A protein surface that mixes helix and loop poses a double chemical problem: a binder must cover exposed hydrocarbon while finding partners for the charged side chains and backbone groups it takes away from water. The site considered here, on an NTF2 fold domain-containing protein from Flavobacteriia, is of this kind, and the binder is a nanobody of 116 residues. Every structure and binding effect described below is computed, and none is measured.

Target sequence: MESPLIPKKENAIDYAENILFELYGKEKIQYEKPYQIHLICDYWIMTGTLPKGMKGGTFELVFDSWNGKILILKHGK

Starting nanobody sequence: QVQLVESGGGLVQPRGSLRLSCAASGFISLIYSVSWYRQAPGKEREMVSTILLFNGGTNYSDSVKGRFTISRDNAKNTVYLHMNSLKPEDTAVYYCNANAGLDDPWGQGTQVTVSS

Structure prediction before any mutation:
Amino acid sequence: MESPLIPKKENAIDYAENILFELYGKEKIQYEKPYQIHLICDYWIMTGTLPKGMKGGTFELVFDSWNGKILILKHGK
Amino acid sequence: QVQLVESGGGLVQPRGSLRLSCAASGFISLIYSVSWYRQAPGKEREMVSTILLFNGGTNYSDSVKGRFTISRDNAKNTVYLHMNSLKPEDTAVYYCNANAGLDDPWGQGTQVTVSS
């Protein structure tokens, strides 16, 4: 492969928001900022922050930087 | 569920061209990327090309870069692999695979044979 499709943090956030906004709603995901996002072994690992006073959980999204394949996609509520 | 159907394979002479199609149906809004893979007899399946659907970003394996182009037609829910300058080593069954969250369906495959 010549290069990752999702090489930088900005690219990963754009891809992830496209997925998360569609599935869970834009307002909900924006209230779960700040995001934690790390590139580990060619996978982007991204989680949200549980809004103050809320119970349940926030999202977890893990995807391959080379082809965008999703390994983990869930929201705690 | 998402279902994928490949088509467009066949027998072609060296330096010829083919266009493969990967038509998607079902819950297609869940597809975030589509990849083409190929598998030649006695070899492991290898990735050929991927397209991200939200922004159209693409990449290619080194073996096909400059000869193959991946593209999409959103109106038809179809991803294409445009294969040019075909070589005998491109002979394989070509599969498309969708990244549909945690349900990553495969098509049944389409045979491409480049005569020597």

Residues are numbered sequentially along each chain, without an antibody numbering scheme. The target presents a helical face (D14, Y15, N18, I19, E22, L23), an N-terminal loop (M1 to I6) and a second loop (W66 to I70). Initially, the binder's Y32 and F54 rest on the helix, T50 and L52 meet the N-terminal loop, and S33 and N99 hydrogen-bond to the backbone of the second loop. Each variant is built on and compared with the template, the best design so far. Replacements always refer to the binder.

Per the model, binding after T58S moves upward relative to the starting template. Both threonine and serine at this CDR2 position only graze the target's L5, so the contacts do not explain why removing a methyl group helps. S58 is carried forward.

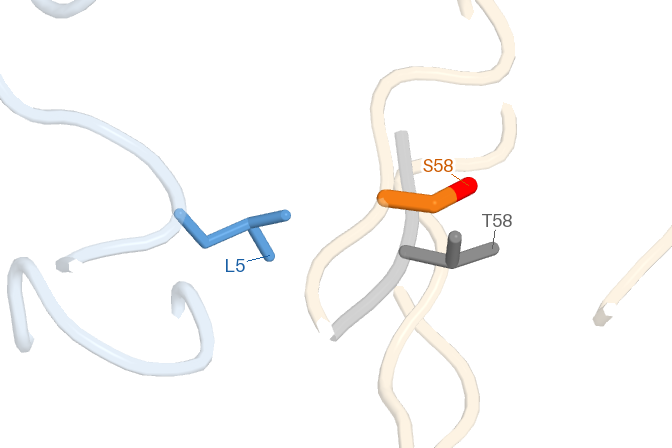
T58S beside the target's L5, with the old side chain in gray, the new one in orange and target residues in blue. Only one of the repeated predictions is pictured each time, with dashes for its possible hydrogen bonds; the text counts only contacts that most of the models share.

Modeling suggests that, upon T50N/L52R/F54W, the binder loses much of its affinity. In the template these CDR2 residues together cover the target's L5, I6, N67, D14, Y15 and N18. The variant cannot be placed reliably, so the loss cannot be assigned to any one replacement, and the template stands.

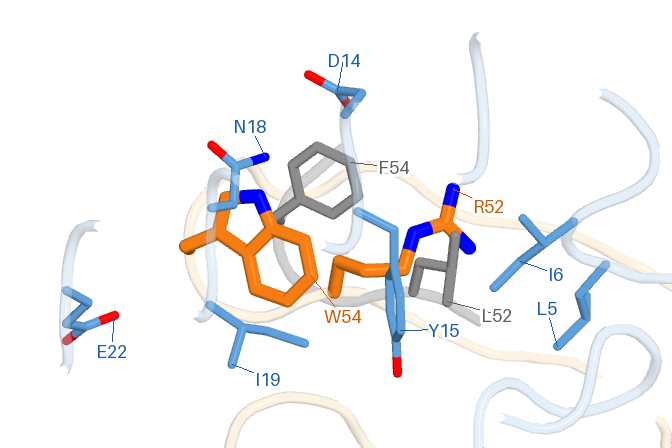
F54W and L52R with the target's L5, I6, D14, Y15 and N18.

Relative to the template, Y32S seems in the prediction to strongly disfavor complex formation. The CDR1 tyrosine lies against the target's Y15, I19 and I70. Serine keeps the first two and hydrogen-bonds to Y15, but gives up I70, while the binder's N99 loses its own bond to Y15. Other bonds, to the target's E2 and K69, also disappear. New contacts with E22 and L23 apparently cannot compensate in this setting, and Y32 stays.

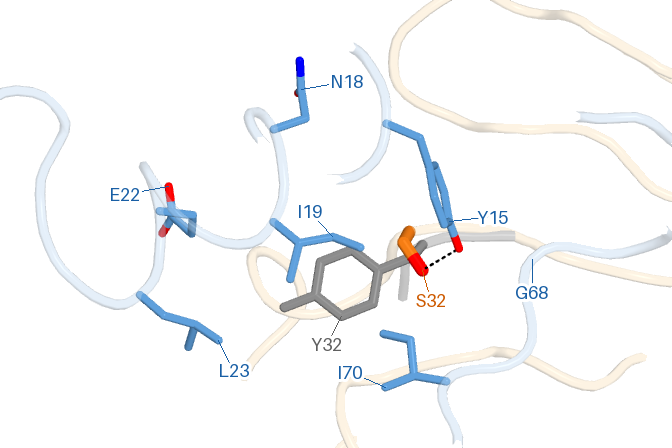
Y32S with the target's Y15, I19, E22 and I70.

Computed binding after L52R moves sharply downward, and no dependable bound arrangement emerges. Leucine sits among the target's L5, I6 and Y15, a largely nonpolar setting that probably accommodates a long, charged side chain poorly. This replacement alone is thus enough to produce a loss like that of T50N/L52R/F54W, and it is discarded.

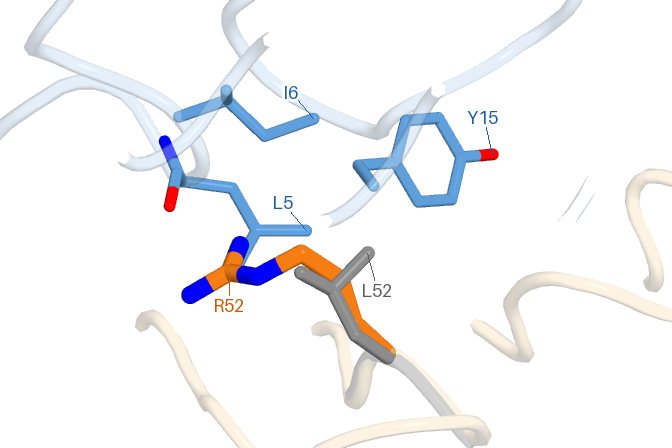
L52R laid onto the earlier design's pose, with the target's L5, I6 and Y15.

Upon S29V, the modeled binder roughly retains its affinity. Serine and valine at this CDR1 position both merely brush the target's E22, so little is at stake in this pose. The template is unchanged.

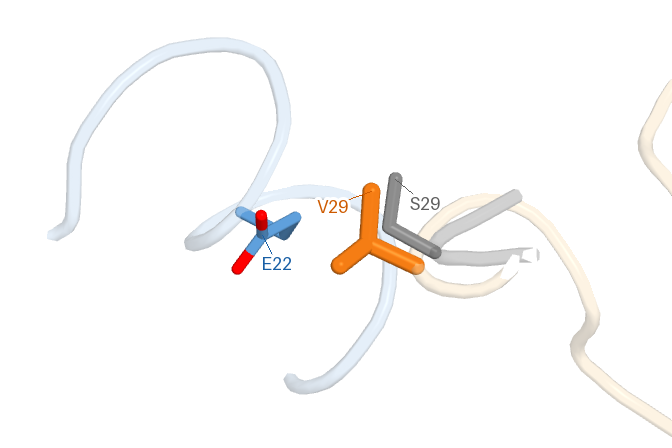
S29V beside the target's E22.

Relative to the template, S29L/S58T/A100S is predicted to disfavor complex formation. L29 loses the marginal contact with the target's E22, position 100 in CDR3 makes no lasting contact either way, and the binder's N97 loses its hydrogen bond to the target's K69. Restoring T58 undoes an earlier gain and may contribute. None of these replacements is kept.

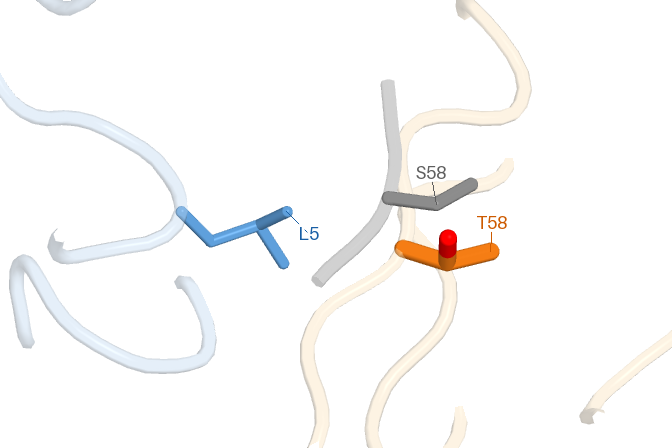
S58T beside the target's L5.

Per the model, binding after L52W falls steeply, and the complex has no trustworthy geometry. Tryptophan is hydrophobic, so nonpolar character is evidently insufficient here. Its rigid indole is probably too large for the space leucine fills among the target's L5, I6 and Y15. L52 remains.

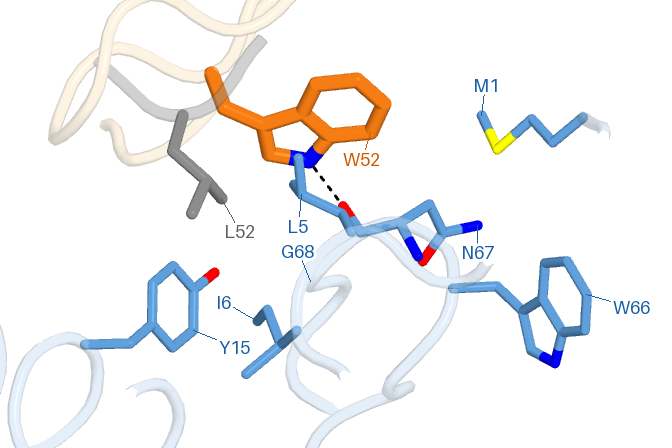
L52W with the target's L5, I6, Y15 and nearby loop residues.

Modeling suggests that, upon S35A/F54Y/G101P, the binder loses affinity. A35 gives up a faint contact with the target's N67, Y54 covers D14, Y15 and N18 as phenylalanine does, and P101 in CDR3 reaches L73. The binder's Y32 even gains a hydrogen bond to E22. These contacts offer no clear reason for the decline, and the variant is set aside.

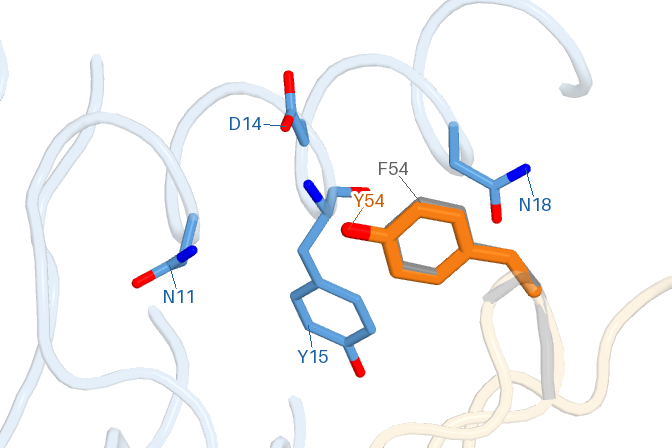
F54Y with the target's N11, D14, Y15 and N18.

Relative to the template, T50P seems in the computation to favor complex formation. Proline keeps threonine's contacts with the target's L5 and N67 and adds M1, suggesting that a compact nonpolar ring suits this spot between the loops. The binder's Y32 and Y37 gain hydrogen bonds to E22 and N67, respectively. The gain comes despite lost backbone bonds to the target's W66 and E2, and despite the binder's D62 approaching the similarly charged E2. P50 joins the template.

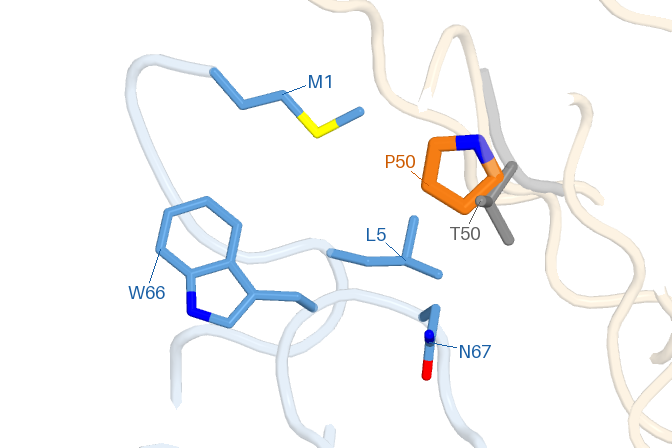
T50P with the target's M1, L5, W66 and N67.

Predicted binding after S29D/Y32F/F54M moves downward. D29 puts a carboxylate near the target's E22, while F32 lacks the hydroxyl that bonded to that glutamate. M54 still contacts D14, Y15 and N18. Poorer complementarity around E22 is a plausible cause, though no replacement is isolated, and the template is retained.

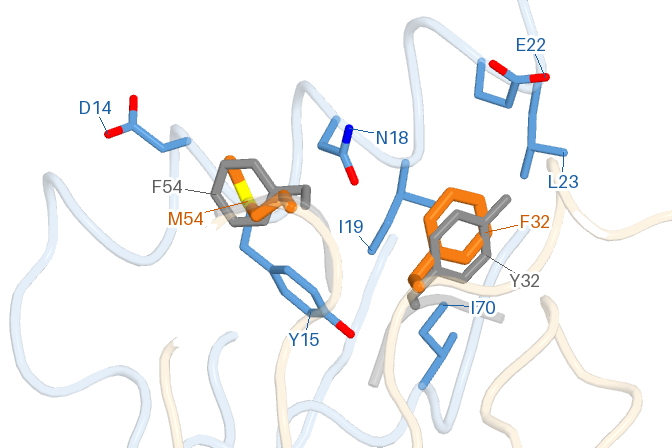
Y32F and F54M with the target's D14, Y15, N18, I19 and E22.

Upon G101M, the binder approximately retains its computed affinity. Glycine scarcely meets the target's I70, whereas methionine reaches the strand residue L73. Meanwhile, the binder's N99 loses hydrogen bonds to Y15 and G68, and L102 leaves I70. Gain and loss may cancel, and G101 stays.

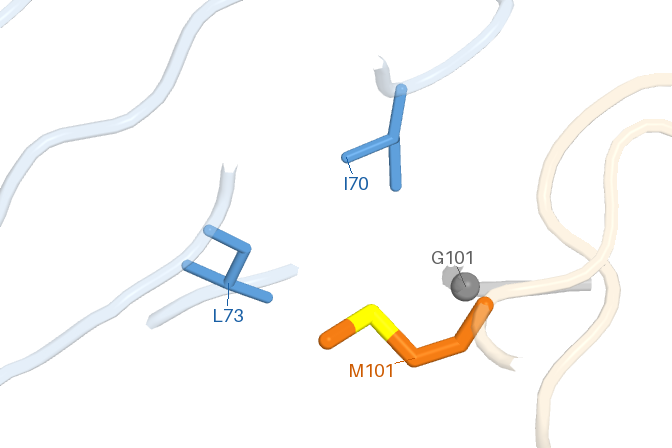
G101M with the target's I70 and L73.

Relative to the template, F54L is expected to disfavor complex formation markedly. Phenylalanine spans the target's D14, Y15 and N18, but leucine reaches only N18. The shorter, branched side chain appears unable to cover this stretch of helix, and it is not adopted.

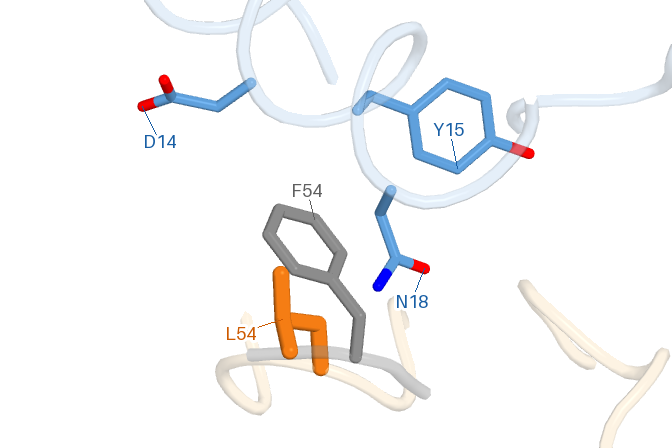
F54L with the target's D14, Y15 and N18.

Per the model, binding after Y32H/S33I/L102V drops substantially. H32 loses the target's I70 and the hydrogen bond to E22. I33 trades a bond to the N67 backbone for contact with Y15 and G68, and the shorter V102 no longer holds I70 or I72. The binder's P50 and L52 also lose contacts. With the damage so widely spread, no single cause stands out, and the template stands.

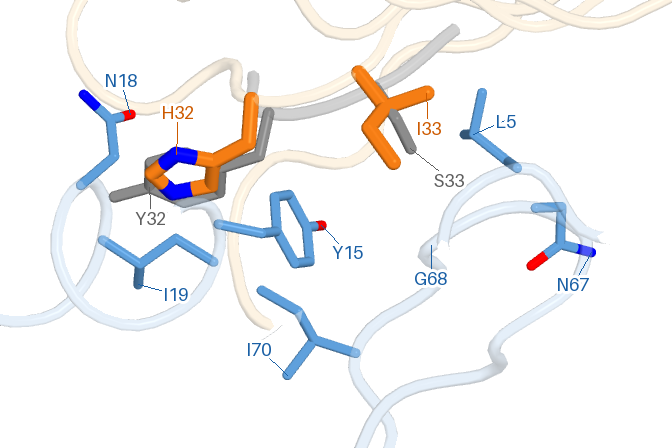
Y32H and S33I with the target's Y15, I19, N67, G68 and I70.

Modeling suggests that, upon F54Y/N59D/G101E, the binder loses a great deal of affinity. Y54 adds a hydrogen bond to the target's D14, but D59 in CDR2 loses the bond to the S3 backbone, and E101 lies against nonpolar L23. Bonds from the binder's Y32, Y37 and N99 disappear as well. Adding carboxylates near an already acidic surface may be costly. The variant is dropped.

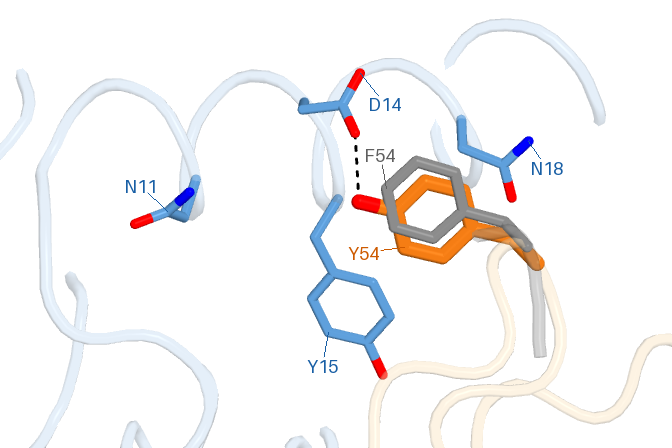
F54Y with the target's N11, D14, Y15 and N18.

Relative to the template, S33T/L52N/D104E appears in the model to disfavor complex formation. T33 touches the target's Y15 but forfeits the bond to the N67 backbone. N52 keeps L5 while losing I6 and Y15, and E104 in CDR3 preserves aspartate's salt bridge to K69. The reduced contact at position 52 and the lost backbone bond are plausible contributors, and nothing is carried forward.

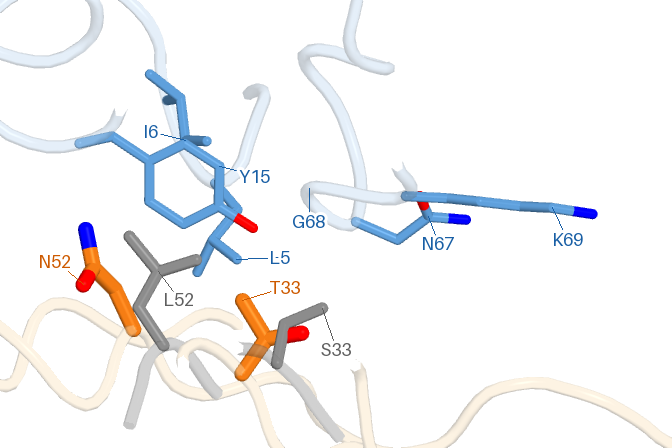
S33T and L52N with the target's L5, I6, Y15 and N67.

Computed binding after Y32S/S33N/F54Y moves upward. S32 keeps the target's Y15 and I19 while releasing I70 and E22, and the binder's S29 and L30 now engage E22. N33 exchanges serine's bond to the N67 backbone for hydrogen bonds to Y15, K69 and the G68 backbone. Y54 preserves the helix coverage, and the binder's D62 no longer lies close to the target's E2.

Y32S alone, on an earlier template, brings a large predicted loss, and F54Y appears in two losing combinations, so context evidently matters. A small residue at 32 may give the amide of N33 room to link helix and loop, but no variant tests this separately. All three replacements enter the template.

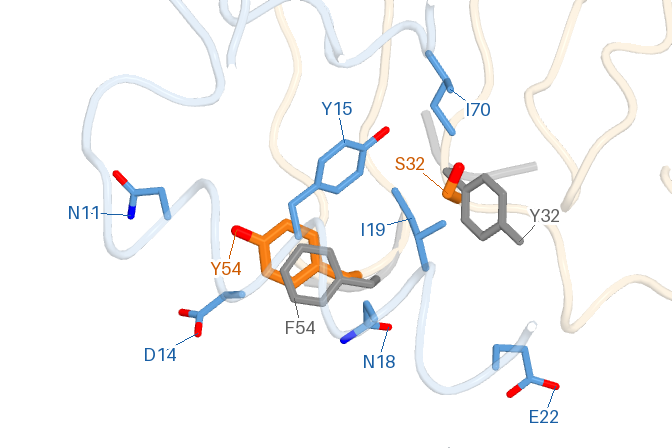
Y32S and F54Y with the target's D14, Y15, N18, I19 and E22.

Upon P50Y/N99E/G101W, the modeled binder loses much of its affinity and adopts no well-defined position. The variant removes the proline contacting the target's M1, L5 and N67, along with the asparagine bonded to the I70 backbone, and puts a large ring where glycine skims L23 and L73. Crowding or a misplaced charge could be responsible. The template is kept.

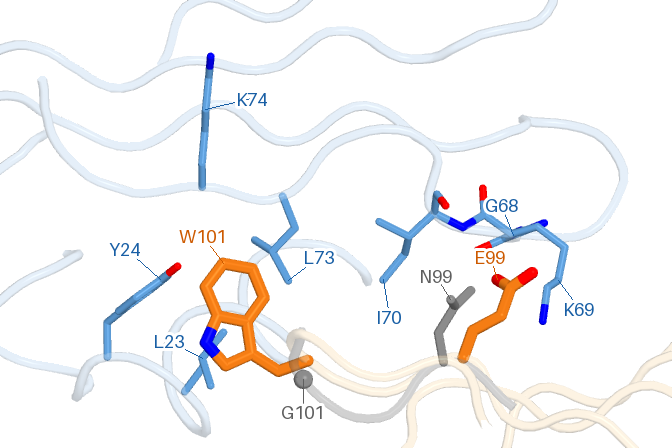
G101W and N99E laid onto the earlier design's pose, with the target's L23, K69, I70 and L73.

Relative to the template, L52I is predicted to strongly disfavor complex formation. Isoleucine keeps the target's L5 and Y15 but loses I6, and the binder's L30, N59 and L102 lose contacts too, despite a new hydrogen bond from S32 and a salt bridge from D104. Because the two side chains are isomers, the loss points to shape, with branching nearer the backbone presumably fitting less well. L52 is retained.

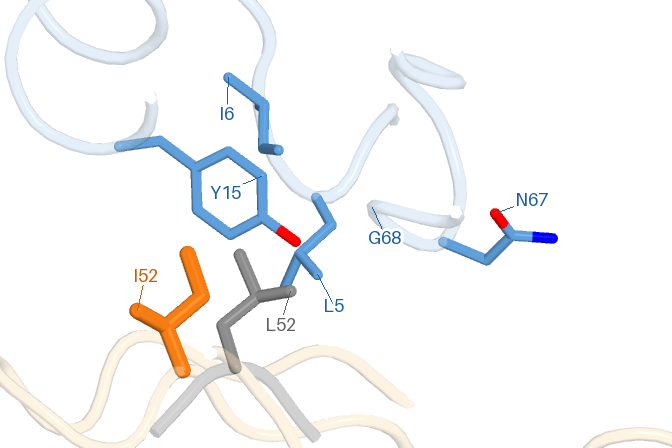
L52I with the target's L5, I6, Y15, N67 and G68.

The best design overall therefore carries Y32S/S33N/T50P/F54Y/T58S. Its predicted binding is far better than that of the starting nanobody, and its interface is modeled with confidence.

Final nanobody sequence: QVQLVESGGGLVQPRGSLRLSCAASGFISLISNVSWYRQAPGKEREMVSPILLYNGGSNYSDSVKGRFTISRDNAKNTVYLHMNSLKPEDTAVYYCNANAGLDDPWGQGTQVTVSS

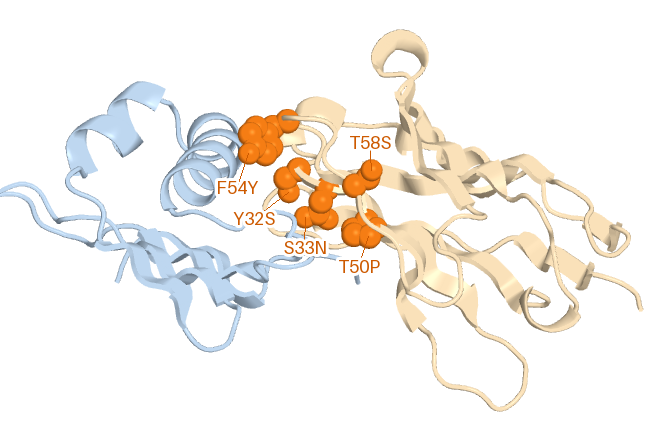
The final complex, with the target in pale blue, the binder in pale orange and the side chains that differ from the start as orange spheres.

The predictions favor a binder that meets the target's N-terminal loop with closely fitting nonpolar side chains: leucine at 52 against L5, I6 and Y15, and proline at 50 against M1, L5 and N67. On the helix, they favor a phenylalanine or tyrosine ring at 54, spanning D14, Y15 and N18. Serine at 32 is favored only in the company of N33 and Y54, on a template containing P50, and serine is preferred at 58 for reasons the contacts leave open.

The modeled polar anchors are uncharged. The binder's N33 links the target's Y15 to G68 and K69, N97 bonds to K69, N99 and N59 to the backbones of I70 and S3, and S29 to E22. The binder's L30 and L102 add nonpolar cover over L23, with L102 also reaching L73. The predictions argue most clearly against changing the size, charge or branching of residue 52, against leucine at 54, and against shrinking residue 32 on its own. They give no reward for added bulk at 101 and, on the weaker evidence of combined replacements, discourage new acidic residues at 29, 59, 99 and 101.